Side-chain swaps in a minibinder against a Pseudomonas GGDEF domain-containing protein

The starting design is a 92-residue minibinder that lays two helices across its target, a GGDEF domain-containing protein from Pseudomonas. All structures and binding outcomes here are computed predictions, not measurements.

Target sequence: MPRLSAVGISGLQAGEDVKLDLDHFKQVNDHYGHLAGDACLRHASQRIQQRLRSSDLLARFGGEEFVALLEGTDLTGALDLAEQLREDIARHPCHYQQHSISLSLSIGLHAGIPSTPNCIEHWLELADRALYRAKAEGRNRVIGYQDNACDDA

Starting design: SEKEKEMLEQFAKNFNEKLERIKKILKEKGIEGLSKEERKKIYRKAKLSHAFGALVYQKNAELLEKNPELAKVLKEGIEEYKKIYEELKKYL

Structure prediction before any mutation:
């Protein structure tokens, strides 16, 4: 049975030895300046967008947080894509002026079958919980959940 | 910031391109020319895209207040997705 999923892609981590989440992105800004942080966000956004399909949507939800909507993708497919995104960010530093800034990405995702349009906010909450676990378990990793479809209101 | 606006502009572009692909299918086949399963798929795509776009709009309300042209483009796309899924609902 085909499945629709929502993927919360959140967090941008600096370095294999320096990880960027809320605190680590602040470290990029503190060390290299706010314009360097902006360059890193643009770099990450561009690389993520390049791997998404035309039916997928990517948006920034604040500071270093990105959110994506994936359609027609089950949990296995979403995990594979998220791992490709994570690896791609980890392998390609952001170049800004004379600096080569290593980044990494923590990803939380939730896959479900939508029953109502109001489910997307609930799915994002579940993806946020997965993202929290990814950060708590060491960052630079993907955590995914699969759950039942949301109830209708 | 100018970078936040740029990222939101890219979202709006991708969001509305997805909308235009859906509209092309509906124009070429008409709703009654779609199978029941095709109608359900497009209904769900439009409904999810509407909800996601509305959430993005809400999260960026302050930036959109300062950028009325971008706000209009996003709002028009959000409303078109809604019209599509409301119309398809009649044929499910």

The binder's first helix runs from target Asp38 and Arg42 across the strand bearing Leu57, Ala59 and Arg60 to the loop at Ser54 and Ser55. Its second helix covers strand residues including Phe61 and Leu69 and reaches target Pro117 and Ile120. Each candidate is built on, and compared with, the best design so far, called the working design.

1. The swap p.Phe11Trp enlarges a first-helix ring that rests on target Leu57 and Ala59. For predicted binding, it is severely detrimental. The candidate finds no reliable pose, perhaps because the indole is too bulky to lie against this strand.

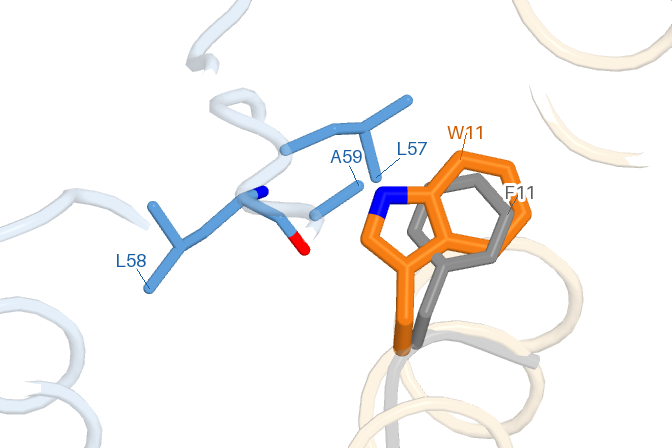
The swap p.Phe11Trp, overlaid on the working design's pose near target Leu57, Leu58 and Ala59, with the old side chain gray, the new one orange and target residues blue. Throughout, dashed lines are the polar contacts of just the one model drawn; the text goes by what most predictions agree on, which may be fewer bonds.

2. In the second helix, p.Lys45Phe replaces a lysine that grazes target Glu71. The mutation greatly compromises predicted affinity. No dependable placement emerges, and the lysine's faint contact does not explain so large a loss.

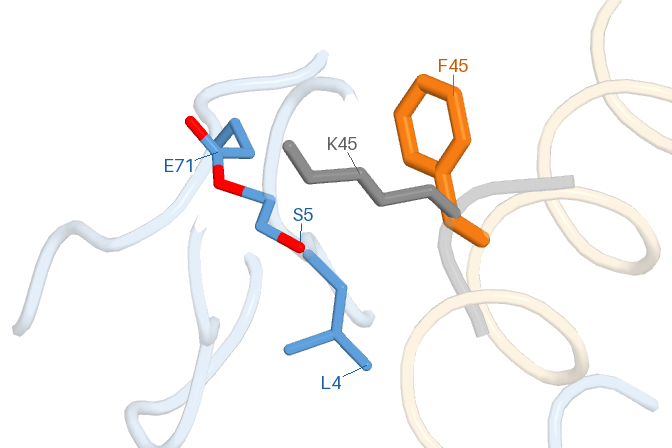
The swap p.Lys45Phe with target Leu4, Ser5 and Glu71.

3. The pair p.Ala51Leu + p.Phe52Asp alters an alanine against target Pro117 and Ile120, and a phenylalanine amid target Leu57, Ala59, Val67, Ala68, Leu69 and Ile120. The prediction gives a wide advantage to the working design. The candidate cannot be placed with confidence. Burying a carboxylate in this hydrophobic patch is probably costly, but leucine could also crowd its site, and neither swap is tested alone.

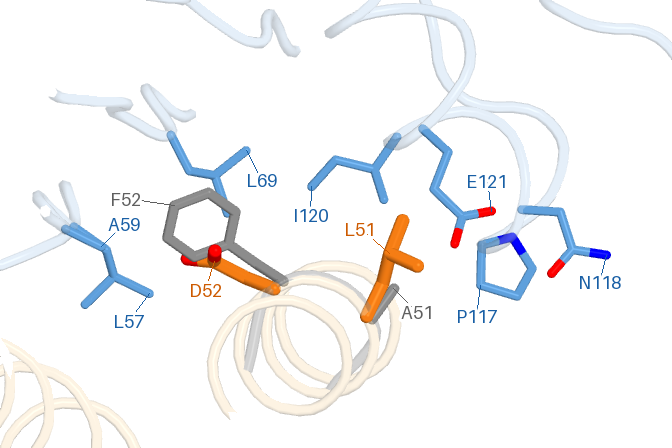
The pair p.Ala51Leu + p.Phe52Asp, overlaid on the working design's pose near target Leu57, Leu69, Pro117 and Ile120.

4. The swap p.Ser49Thr adds a methyl group to a second-helix residue that brushes target Leu57 and Glu71. The predicted outcome for engagement of the target is a large improvement, and this becomes the working design. Thr49 only skims target Leu57 and Leu69. Elsewhere, binder Lys45 gains a salt bridge to Glu71, binder Leu48 meets Leu69, and binder Met7 trades Leu41 for Ser45. The methyl may help seat the helix so that its neighbours fit better.

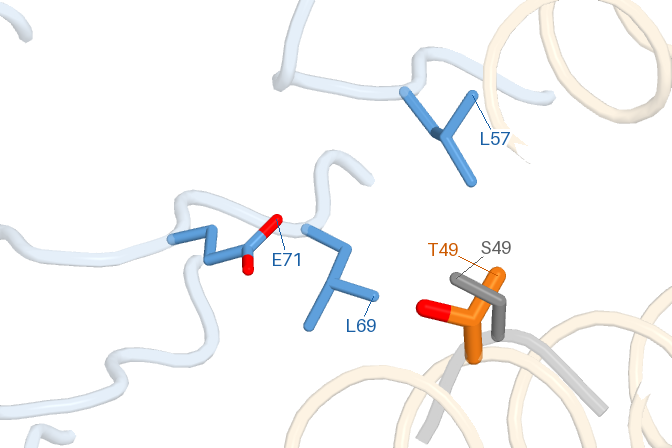
The swap p.Ser49Thr with target Leu57, Leu69 and Glu71.

5. The pair p.Phe11Trp + p.Val56Leu enlarges the ring over target Leu57 and Ala59 and a second-helix valine touching target Ala59 and Phe61. It amounts to a steep downgrade in modelled binding. Again no trustworthy pose appears. Tryptophan had this effect alone in the starting design, so the leucine's contribution is unknown.

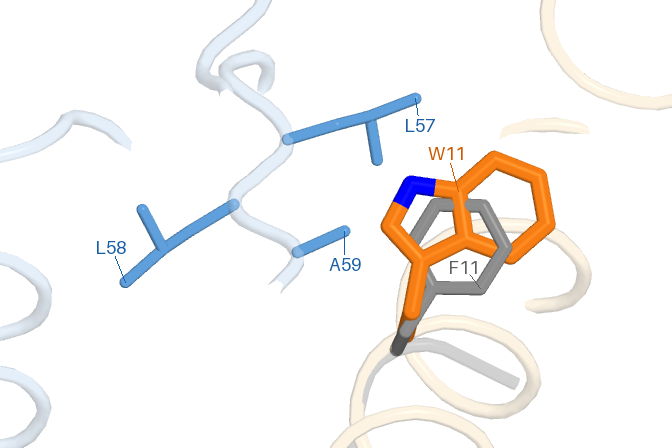
The swap p.Phe11Trp with target Leu57, Leu58 and Ala59.

6. The swap p.Val56Met lengthens that same valine beside target Ala59 and Phe61. As far as predicted binding goes, it is detrimental. Methionine keeps both partners and adds target Val67, while binder Met7 slips from Ser45 back to Leu41. The longer, more flexible chain may disturb the seating enough to outweigh its added reach.

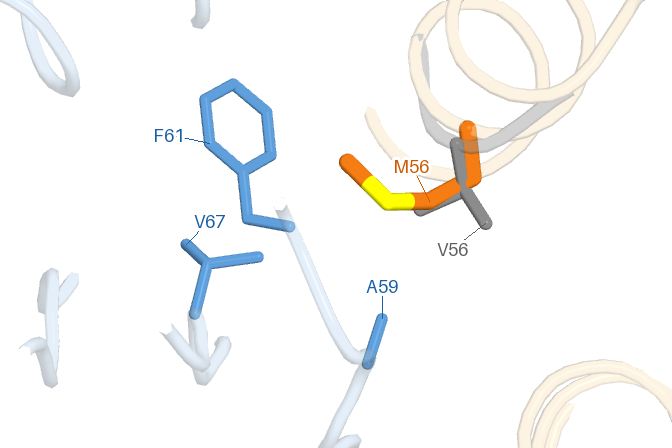
The swap p.Val56Met with target Ala59, Phe61 and Val67.

7. The swap p.Leu55Tyr replaces a second-helix leucine that now leans on target Glu121. The mutation compromises computed affinity. Tyrosine contacts target Phe61 and Leu124 instead, but binder Leu48 loses Ile120 and binder Val56 loses Phe61. The ring seems to make room for itself at its neighbours' expense.

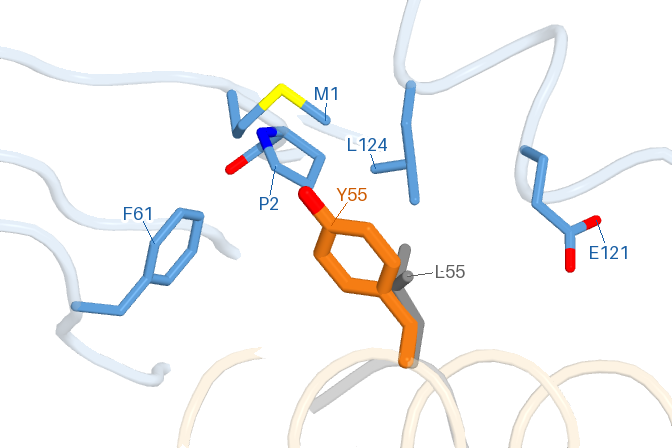
The swap p.Leu55Tyr with target Phe61, Glu121 and Leu124.

8. The swap p.Lys59Arg changes a second-helix lysine lying against target Phe61. Against the working design, the prediction is a tie. Arginine keeps the contact, plausibly because either long, positive side chain can lie along an aromatic ring.

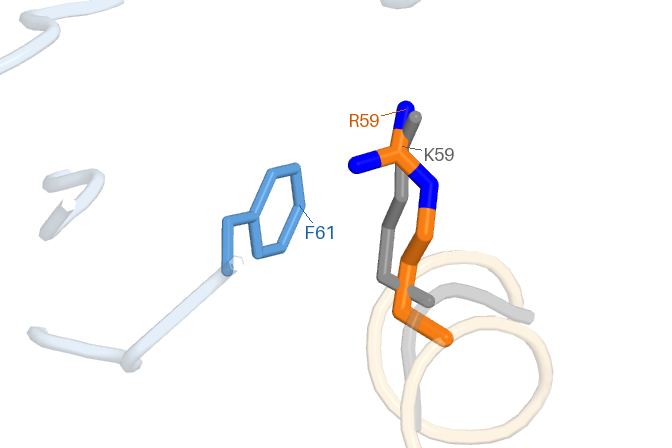
The swap p.Lys59Arg with target Phe61.

9. In the first helix, p.Met7Ile replaces a methionine touching target Ser45, Arg60 and Phe66. The expected outcome for target engagement is an improvement, and the swap is carried forward. Isoleucine keeps Ser45 and Arg60 and exchanges Phe66 for Leu41. Binder Ser1 gains a hydrogen bond to target Asp38, although binder Leu55 and Val56 lose Glu121 and Phe61, respectively. A compact, less flexible hydrophobe may fit better against the target helix.

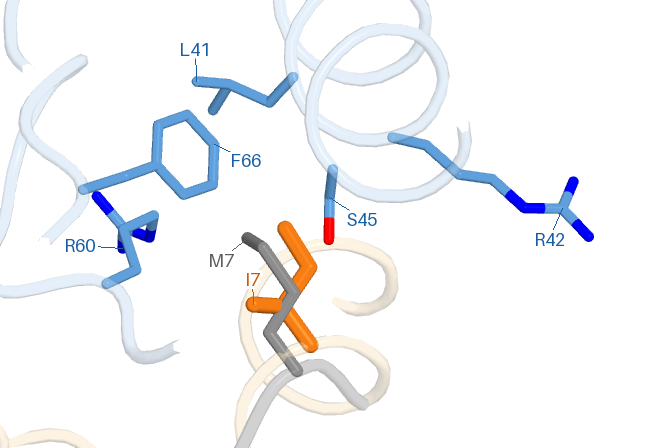
The swap p.Met7Ile with target Leu41, Arg42, Ser45, Arg60 and Phe66.

10. The pair p.Lys3Val + p.Leu64Ser changes a first-helix lysine against target Asp38 and Arg42, and a second-helix leucine with no lasting target contact. Think of it as a predicted upgrade to binding; both swaps join the working design. Val3 keeps the lysine's partners and adds target Leu41, while Ser64 makes no steady contact. Binder Phe52 picks up Ala68, and the hydrogen bond from binder Ser1 disappears. Removing a positive charge beside Arg42 is a plausible cause, but the two swaps are never separated.

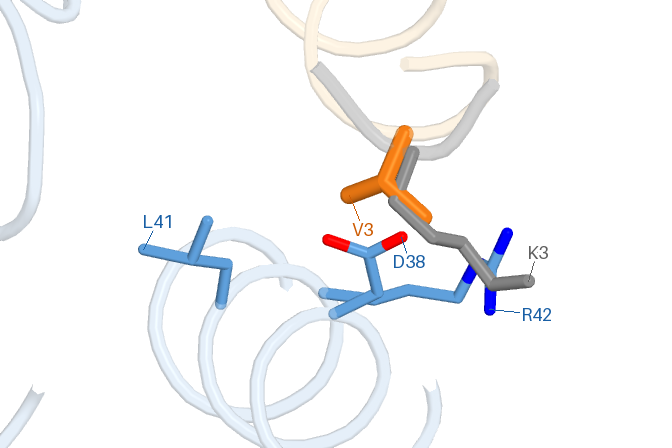
The swap p.Lys3Val with target Asp38, Leu41 and Arg42.

11. The swap p.Lys41Arg concerns a second-helix lysine with no persistent target partner. For modelled binding, it is neutral and is not kept. Arginine finds no regular partner either, so the interface presumably changes little.

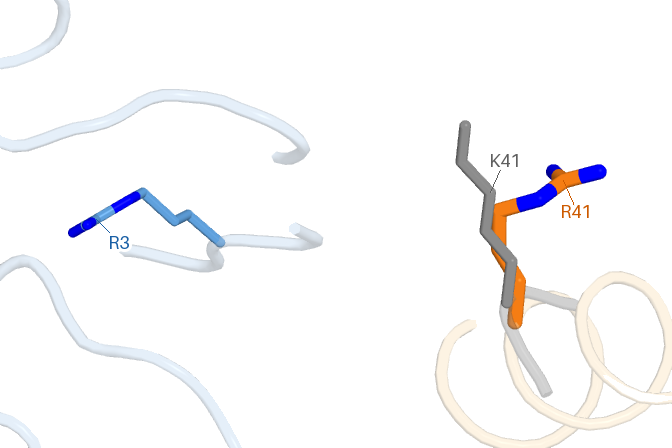
The swap p.Lys41Arg with target Arg3.

12. The swap p.Lys45Phe returns, with the lysine now resting against target Glu71. The mutation spares predicted affinity but is not adopted. Phenylalanine keeps that contact, binder Gln10 gains target Gln49, and binder Phe52 loses Ala68. The contrast with the second candidate suggests that the intervening swaps make the interface more tolerant, though which is responsible is unclear.

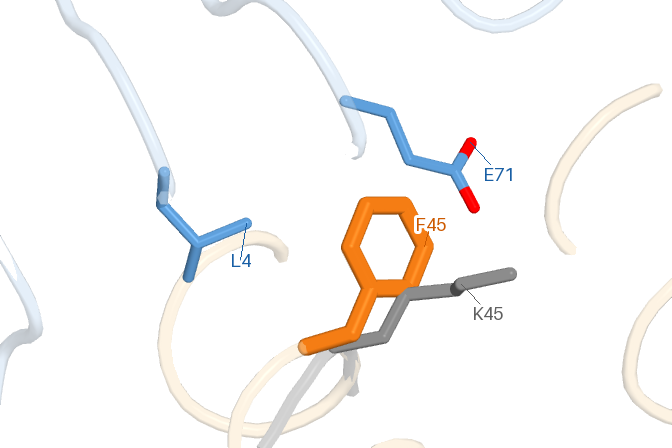
The swap p.Lys45Phe with target Leu4 and Glu71.

13. The pair p.Lys45Met + p.Lys59Arg changes the lysines against target Glu71 and Phe61. The computed comparison is a tie, so the working design stands. Both contacts persist, suggesting again that binder position 45 needs no positive charge in this background.

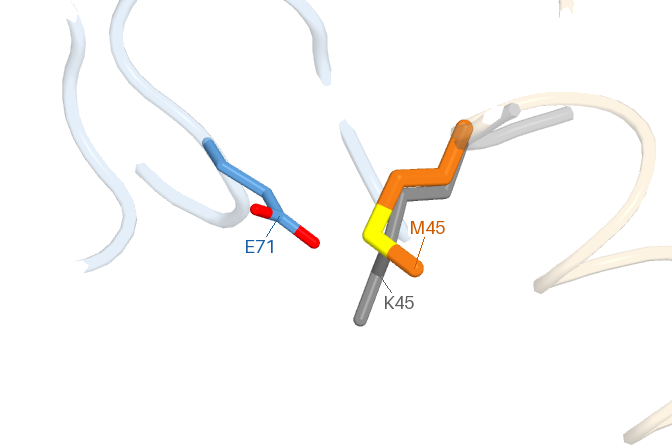
The swap p.Lys45Met with target Glu71.

14. The swap p.Arg44Lys shortens a second-helix arginine that lightly brushes target Pro2 and Pro114. No change in engagement is predicted, and arginine stays. Lysine grazes only Pro114; such glancing contacts probably contribute little.

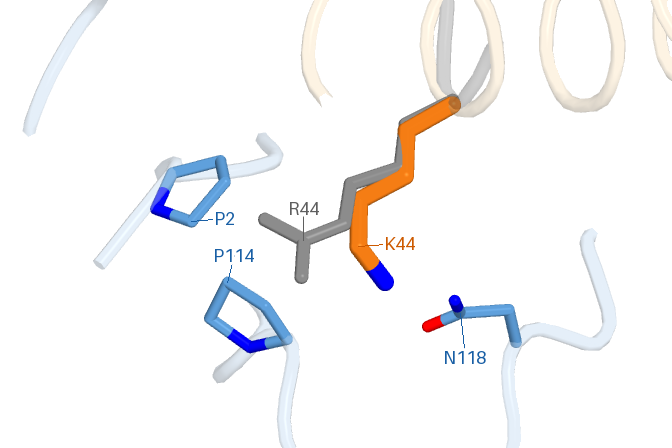
The swap p.Arg44Lys with target Pro2, Pro114 and Asn118.

15. The swap p.Glu6Leu replaces a first-helix glutamate that forms a salt bridge with target Arg42. It reads as neutral for predicted binding and is set aside. Leucine makes no steady contact, so the bridge appears dispensable, perhaps because water competes for both charges.

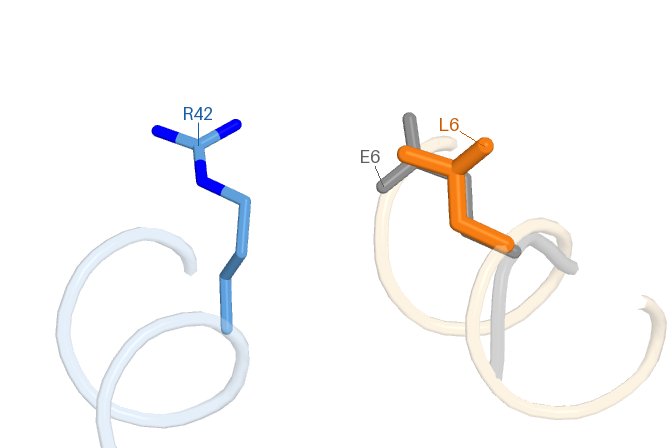
The swap p.Glu6Leu with target Arg42.

16. The swap p.Lys47Val shortens a second-helix lysine lying along target Ser115, Thr116 and Pro117. As far as expected binding goes, it is neutral, and lysine is retained. Valine touches only Pro117, implying that the other loop contacts add little.

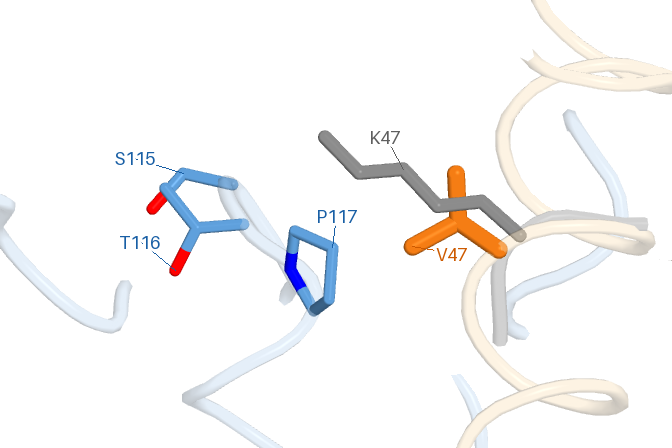
The swap p.Lys47Val with target Ser115, Thr116 and Pro117.

The best design overall is the tenth candidate, carrying p.Lys3Val + p.Met7Ile + p.Ser49Thr + p.Leu64Ser. It is predicted to bind far better than the start, with a confidently modelled interface.

Final design: SEVEKEILEQFAKNFNEKLERIKKILKEKGIEGLSKEERKKIYRKAKLTHAFGALVYQKNAELSEKNPELAKVLKEGIEEYKKIYEELKKYL

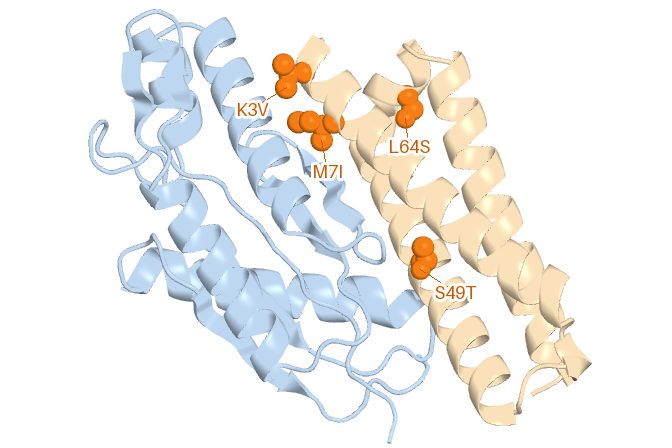
The final complex, with the target pale blue, the binder pale orange and side chains that differ from the start as orange spheres.

The predictions favor a close-fitting hydrophobic core: binder Phe11 and Phe52 over target Leu57 and Ala59, with binder Leu48 and Ala51 against target Ile120. They favor compact, branched side chains at binder positions 49 and 7, namely threonine near target Leu57 and Leu69 and isoleucine against target Ser45 and Arg60. Valine at position 3, beside target Arg42, is supported only together with Ser64. Polar links from binder Glu4, Asn14, Lys18 and Arg21 remain in the final design but are untested, while positions 6, 41, 44, 45, 47 and 59 tolerate the swaps tried there once Thr49 is present. The predictions disfavor bulkier or longer side chains in the core, as with Trp11, Tyr55 and Met56, even where new contacts form, and probably a buried charge at position 52.